# Shaping a nanobody against a Rhizobiaceae S24/S26 peptidase domain

An aspartate on a short target helix is cradled by hydrogen bonds from the backbone of the starting nanobody's CDR2 loop, while CDR3 lies across the neighbouring strands. The target is a peptidase S24/S26A/S26B/S26C domain-containing protein from Rhizobiaceae. All structures and effects described here come from computation, with none measured in the laboratory.

Target sequence: MCSIIETIPPENFLSPRFRVHPVMGDAMEPTFRGGRDYALLAPVTSYRGEGIYLVNIGAGVDLFRVCSAFDGKGGLRLSQENPRCETLSVSLEHFDDVVIAIVIADIRPRDERFLRQS

Starting nanobody: EVQLLESGGGLVQPGGSLRLSCAASGFTISEYIMSWVRQAPGKGPEWVSGIGRKKGSTYYADSVKGRFTISRDNSKNTLYLQMNSLRAEDTAVYYCARIDVVGSDILNYIDYRGQGTLVTVSS

A model of the two together, with the target as the first chain:
Amino acid sequence: MCSIIETIPPENFLSPRFRVHPVMGDAMEPTFRGGRDYALLAPVTSYRGEGIYLVNIGAGVDLFRVCSAFDGKGGLRLSQENPRCETLSVSLEHFDDVVIAIVIADIRPRDERFLRQS
Amino acid sequence: EVQLLESGGGLVQPGGSLRLSCAASGFTISEYIMSWVRQAPGKGPEWVSGIGRKKGSTYYADSVKGRFTISRDNSKNTLYLQMNSLRAEDTAVYYCARIDVVGSDILNYIDYRGQGTLVTVSS
């Protein structure tokens, strides 16, 4: 028996809860091309599993890949995709204190002409 | 209705201290990331300090670390900035800001800020 894969209703991608975040610089290369790619953000106030998150940890907000630190204490490792960039370890409680959003989709514009009159 | 009302600014000599206050209404301050941002005359905004949600983890710009202390009193729904060892370069309008992904400032995600309070550090 072939299973039926239900698509996400297209209108759900346009929810006013979501934000398109321009990815700048090279910290998330190659996953996001700096200055060309965007991330679709959904708001969260807690760790929701491994993923890429928007976090406020100092001089503004930035994107981090977040996974378990494997420290036996539930701590998290925050890293950026570019291996030259910083890595941080934080407790789960600390992460929940400063997380803003999770990346739910990559947006890689194909034809920017249609976006430039925003 | 969300409101943020800063107070406590004024004229102070170098080396002096001030305590800024930000009274919040329309939301519970400990449910949001809060920050202080300042803007010196003729310059763009500069992030100063931030405080996390319930745990209240604190962060500081390098330029103020060791001199400024962010804090809050959740029972009064009020954010504070204790500024010590003030310098002329600290002269600015100081704004209290609420951070949310839905904020209009896509680089800083500030969804609400107050009117600001002026701090002048001069001999």

That aspartate is target D97. Residues are numbered sequentially along each chain, without an antibody numbering scheme. Each variant is built on and compared with the working design, the best sequence so far.

## S57I/V102F

Binder S57 in CDR2 hydrogen-bonds to target H94 and D97, and V102 in CDR3 contacts target R19. What do larger, nonpolar side chains do here?

Predicted binding is improved, and both substitutions enter the working design. I57 rests against target H94 and D97, keeping its backbone bond to D97, while F102 reaches target R17 and P43. Extra buried surface probably helps, though neither substitution can be credited alone.

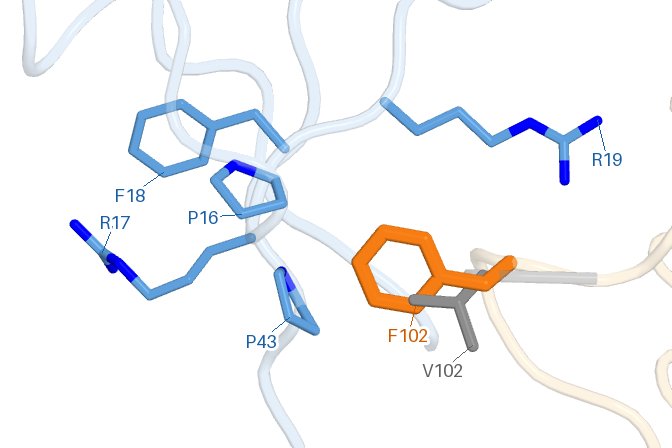
V102F near target R17, R19 and P43, with the old side chain gray, the new one orange and target residues blue. Throughout, dashed lines are the polar contacts of just the one model drawn; the discussion ignores those that don't recur across predictions.

## R53G/Y109V

Binder R53 in CDR2 touches target T45 and hydrogen-bonds to the target backbone at D96, D97 and V99. Y109 in CDR3 covers target R19, L54 and V61 and bonds to H21. Can smaller residues serve?

Predicted affinity falls sharply, and the pair is dropped. The model finds no reliable placement for the nanobody, plausibly because both loops lose an anchoring side chain at once.

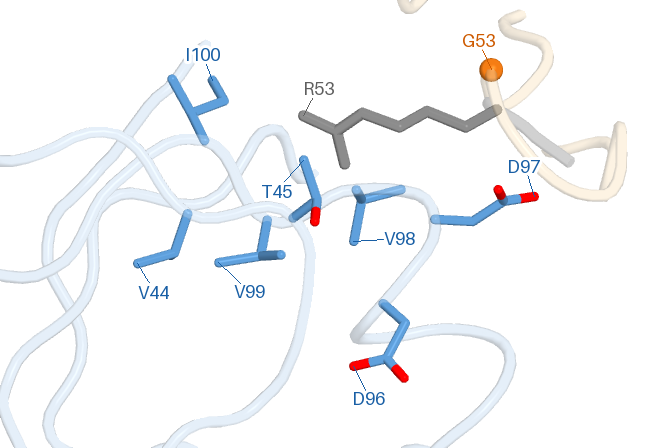
R53G beside target T45, D96, D97 and V99.

## G52S/V101H

Binder G52 in CDR2 grazes target D97. V101 in CDR3 nestles among target R19, L41, P43 and I100, its backbone bonded to R19. How do larger, polar residues fare?

This variant is predicted to bind much worse and is set aside. S52 gains a hydrogen bond to target D97, but binder G56 loses its own, and H101 only brushes target R19 and I100. Either substitution could be disturbing a close fit.

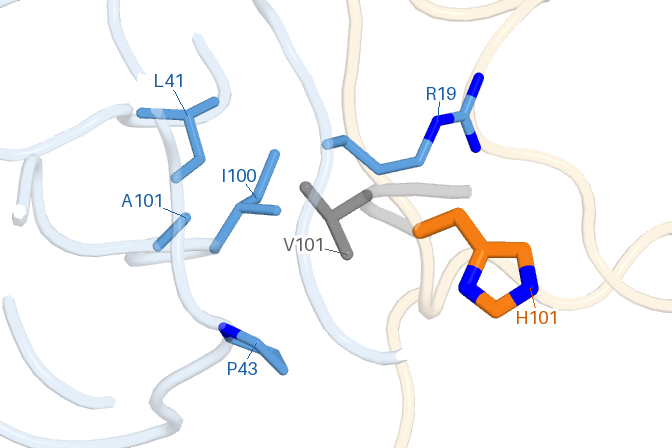
V101H among target R19, L41, P43 and I100.

## D100S/I106D

In CDR3, binder D100 lightly touches target I100, and I106 skims target R19 and P22. What follows from moving the negative charge along the loop?

Predicted binding is essentially unchanged, so the working design stays. S100 remains marginal, and D106 makes no lasting contact. Neither original side chain seems to contribute much at this stage, although opposing effects could cancel.

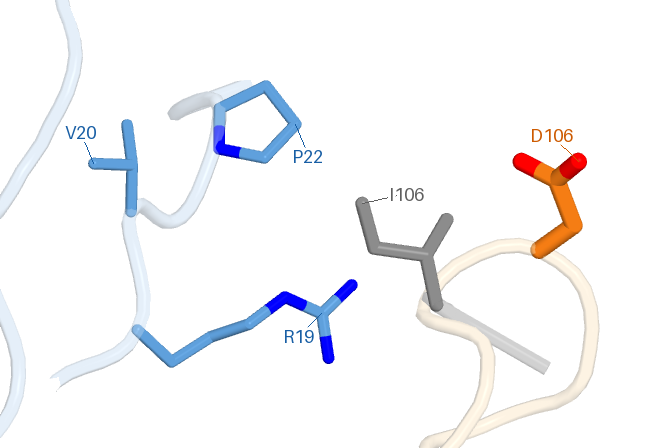
I106D near target R19, V20 and P22.

## I29L/K54S

Binder I29 in CDR1 has no regular partner on the target, and K54 in CDR2 bonds to target D97 through its backbone. Do these side chains matter?

Predicted affinity rises, and both substitutions are carried forward. L29 stays out of the interface and S54 keeps the backbone bond, so the contacts do not explain the gain.

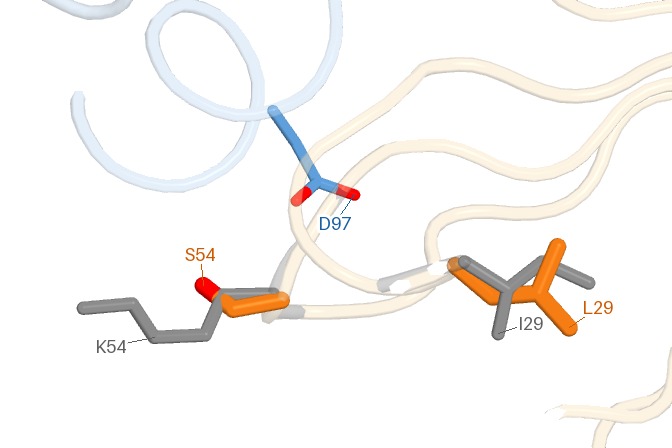
K54S and I29L, shown with target D97.

## Y109F

Binder Y109 lies against target R19, L54 and V61 and hydrogen-bonds to H21. What happens without its hydroxyl?

Predicted binding is reduced, and tyrosine stays. F109 keeps the ring contacts and adds target L41, but the bond to H21 is gone. This suggests that the site rewards a polar tip on the aromatic ring.

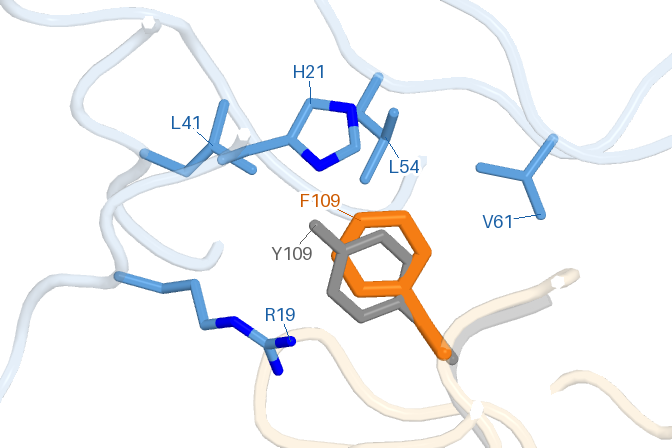
Y109F among target R19, H21, L41, L54 and V61.

## N108G

Binder N108 in CDR3 makes only glancing contact with target V61. Can glycine take its place?

The substitution is expected to reduce affinity and is not kept. G108 still grazes V61, but contacts elsewhere lapse, including that of binder I106 with target P22. Glycine's flexibility may loosen the loop.

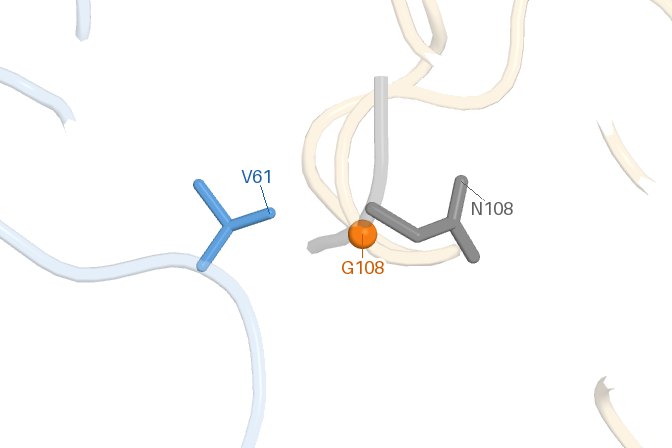
N108G beside target V61.

## V101H

Binder V101 sits among target L41, P43 and I100, with a backbone bond to R19. What does histidine do on its own?

Predicted affinity falls steeply, so valine remains. H101 loses that bond and only skims target I100 and A101, while binder G103 also loses its backbone bond to R19. The larger, polar ring apparently fits this nonpolar patch poorly and displaces the adjoining backbone.

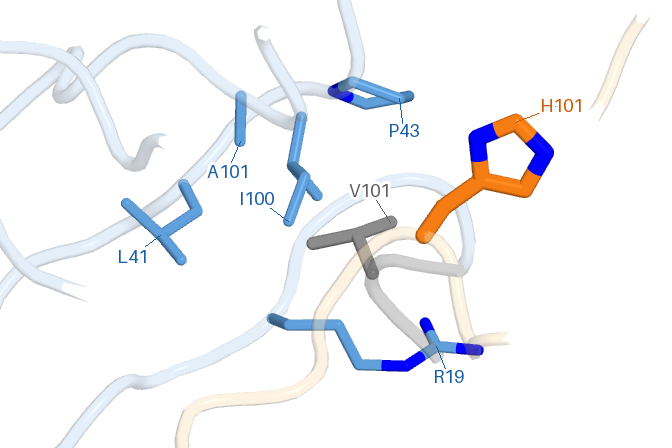
V101H with target R19, L41, P43, I100 and A101.

## I57T/F102Y

Binder I57 leans on target H94 and D97, and F102 on target R17, R19 and P43. How does a hydroxyl at each position affect the design?

The variant is predicted to bind worse and is discarded. T57 adds a hydrogen bond to target D97 and Y102 bonds to the backbone of target R17, but binder V101 loses target L41. The new bonds may not repay the cost of taking polar groups out of water.

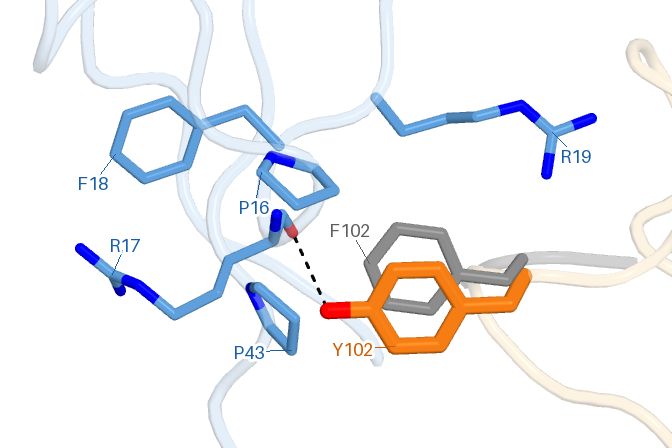
F102Y near target R17, R19 and P43.

## I106D

In the current working design, binder I106 rests on target P22. What does aspartate do here with binder D100 left in place?

Predicted binding is greatly reduced, and isoleucine is retained. D106 trades the P22 contact for a backbone bond to target R19, while binder V101 loses target L41 and P43, suggesting that CDR3 shifts. The neutral result for D100S/I106D may reflect its unchanged net charge, or the looser contact of I106 in that earlier design.

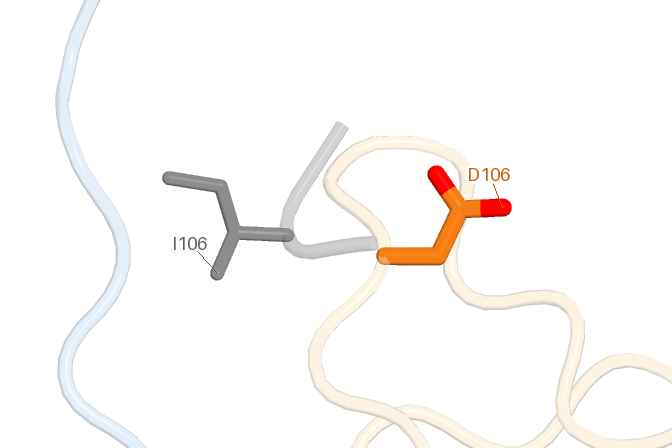
I106D, with the previous binder superimposed on the new pose.

## I57T/I99V

Binder I57 contacts target H94 and D97, while I99 in CDR3 just reaches target N56 and I100. What comes of shortening both?

Predicted affinity falls, and neither substitution is adopted. T57 again adds a hydrogen bond to target D97, and V99 settles against target I100, but binder Y59 loses target G58. Both variants containing T57 fare worse, hinting at a nonpolar preference, though neither isolates it.

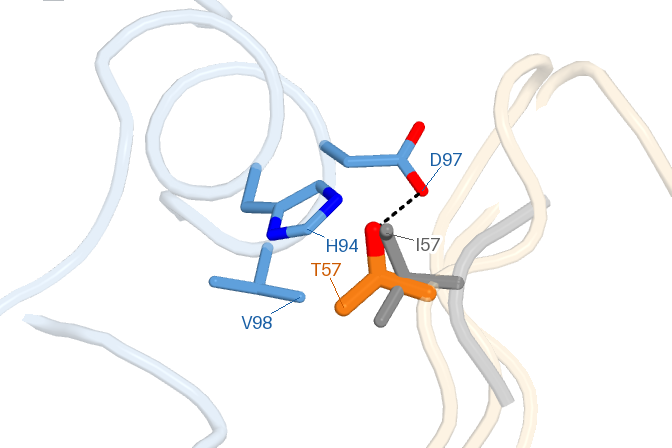
I57T beside target H94, D97 and V98.

## R53N/Y109L

Binder R53 reaches the target backbone at D96 and V99, and Y109 bonds to target H21. Can a mid-sized polar residue and a mid-sized nonpolar one stand in?

The pair is predicted to bind far worse and is rejected. No dependable bound arrangement emerges. Asparagine probably lacks arginine's reach, and leucine has neither ring nor hydroxyl, but their shares of the loss are unknown.

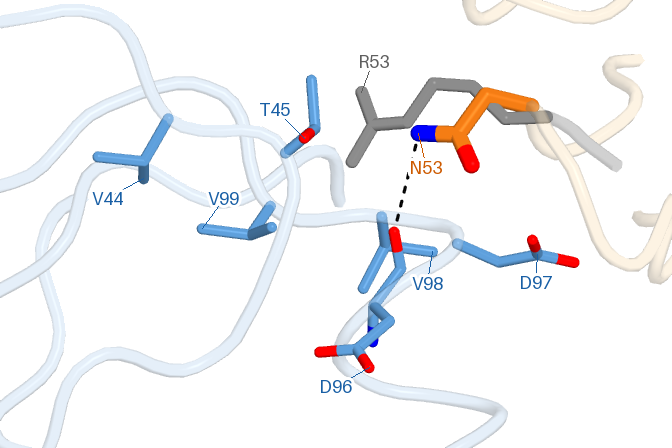
R53N near target T45, D96, D97 and V99.

## G52R

Binder G52 makes faint contact with target D97, just ahead of the CDR2 stretch that wraps that residue. What does a long, positive side chain do here?

It is expected to reduce affinity severely, so glycine stays. The complex can no longer be modelled with confidence. Although arginine could attract aspartate, there is probably too little room for it.

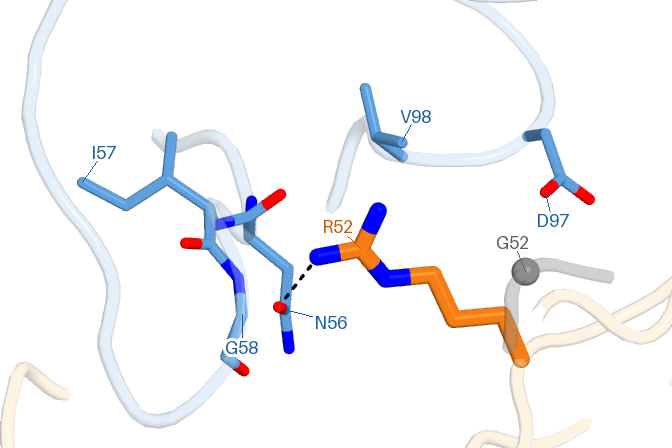
G52R with target N56, I57, G58, D97 and V98.

## S54Y/V101H

Binder S54 offers its backbone to target D97, and V101 occupies the patch around target L41, P43 and I100. How do rings at both positions fare?

Predicted binding is strongly reduced, leaving the working design as it is. Y54 keeps its backbone bond, whereas H101 lies only against target P43 and loses the bond to R19. Since V101H alone causes a large loss, it probably suffices to explain this one.

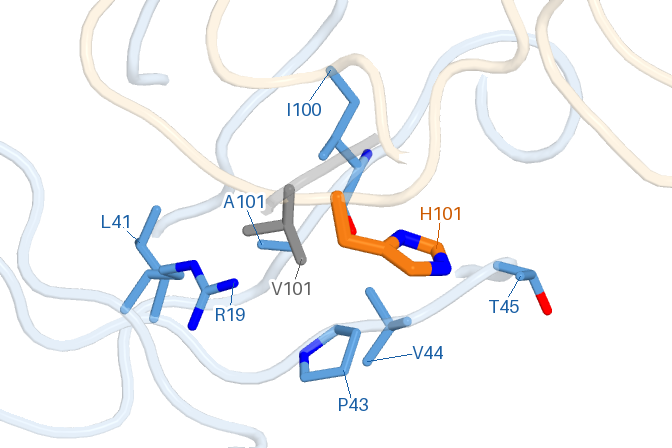
V101H near target R19, L41, P43 and I100.

## G52S/Y59S

In CDR2, binder G52 skirts target D97, while Y59 covers target G58 and V98 and hydrogen-bonds to H94. What if both become serine?

Predicted affinity falls a long way, and the pair is left behind. S52 bonds to target D97, but binder G56 and I57 lose their backbone bonds to it, and S59 only grazes target G58. Serine at 52 may compete with the loop's own grip, with the missing ring at 59 a further possible cost.

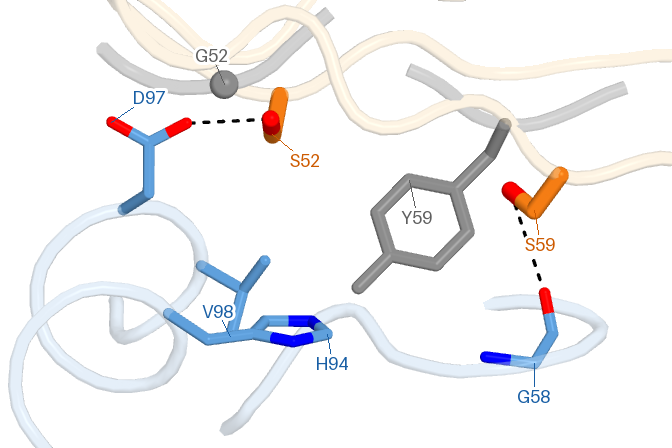
Y59S and G52S with target G58, H94, D97 and V98.

## G56D/I106F

Binder G56 in CDR2 bonds to target D97 through its backbone, and I106 touches target P22. What do an acid and an aromatic ring bring?

This variant is predicted to bind worse and is not retained. D56 preserves the backbone bond, and F106 contacts target R19 as well as P22, but binder Y59 loses target V98. Repulsion between D56 and target D97 is plausible, though F106 may also contribute.

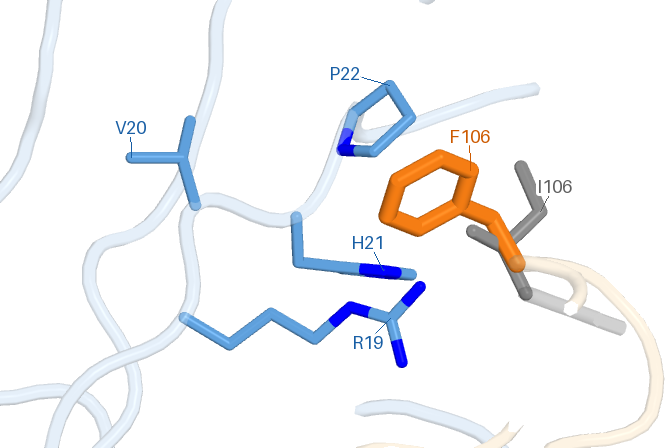
I106F beside target R19, H21 and P22.

## K55G

Binder K55 in CDR2 forms a salt bridge with target E93 and lies against D97, to which its backbone also bonds. What happens when the side chain is removed?

Predicted binding is improved, and G55 joins the working design. It gives up the salt bridge and only brushes D97, yet binder S54 gains a hydrogen bond to target D97 and binder I57 reaches target V98. Glycine may let the turn settle more comfortably around the aspartate.

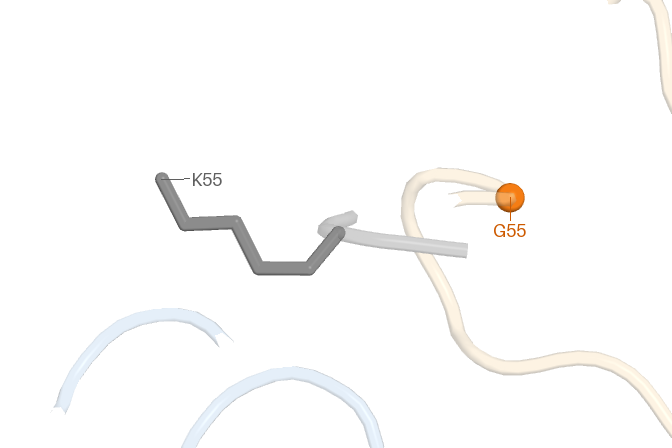
K55G, with the previous binder overlaid on the new pose.

## The resulting design and what the target wants

The best design overall carries I29L/K54S/K55G/S57I/V102F. It is predicted to bind far better than the starting nanobody, and its interface is modelled with confidence.

Final sequence: EVQLLESGGGLVQPGGSLRLSCAASGFTLSEYIMSWVRQAPGKGPEWVSGIGRSGGITYYADSVKGRFTISRDNSKNTLYLQMNSLRAEDTAVYYCARIDVFGSDILNYIDYRGQGTLVTVSS

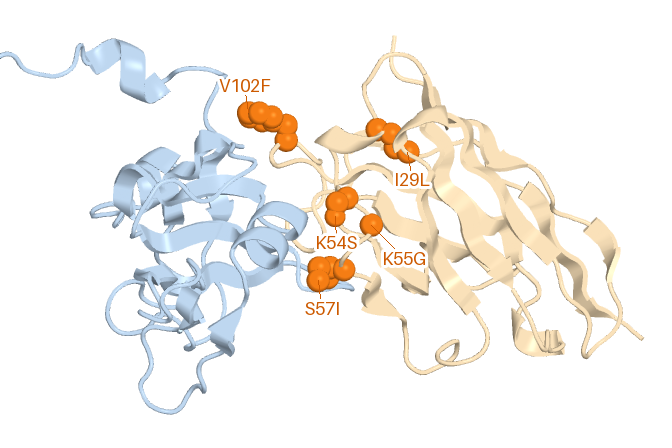
The whole final complex, with the target pale blue, the binder pale orange and side chains that differ from the start as orange spheres.

The predictions favor a CDR2 that holds target D97 largely through its backbone. That means glycine at binder positions 52 and 55 and, on evidence from paired substitutions, serine at 54, glycine at 56 and nonpolar isoleucine at 57. The long R53, which reaches the target backbone, and the aromatic Y59, over target G58 and V98, appear worth preserving, though neither is tested alone.

In CDR3, they favor compact, nonpolar V101 against target L41, P43 and I100, and Y109 with its hydroxyl available to target H21. Hydrophobic I106 beside target P22 and, less certainly, F102 beside target R17 extend this surface.

The changes to avoid are histidine at 101, added bulk at 52, glycine at 108, aspartate introduced alone at 106, and shortening 53 and 109 together. Several variants gain a hydrogen bond yet lose predicted affinity, so a new polar contact should be weighed against the backbone bonds and nonpolar fit it may disturb.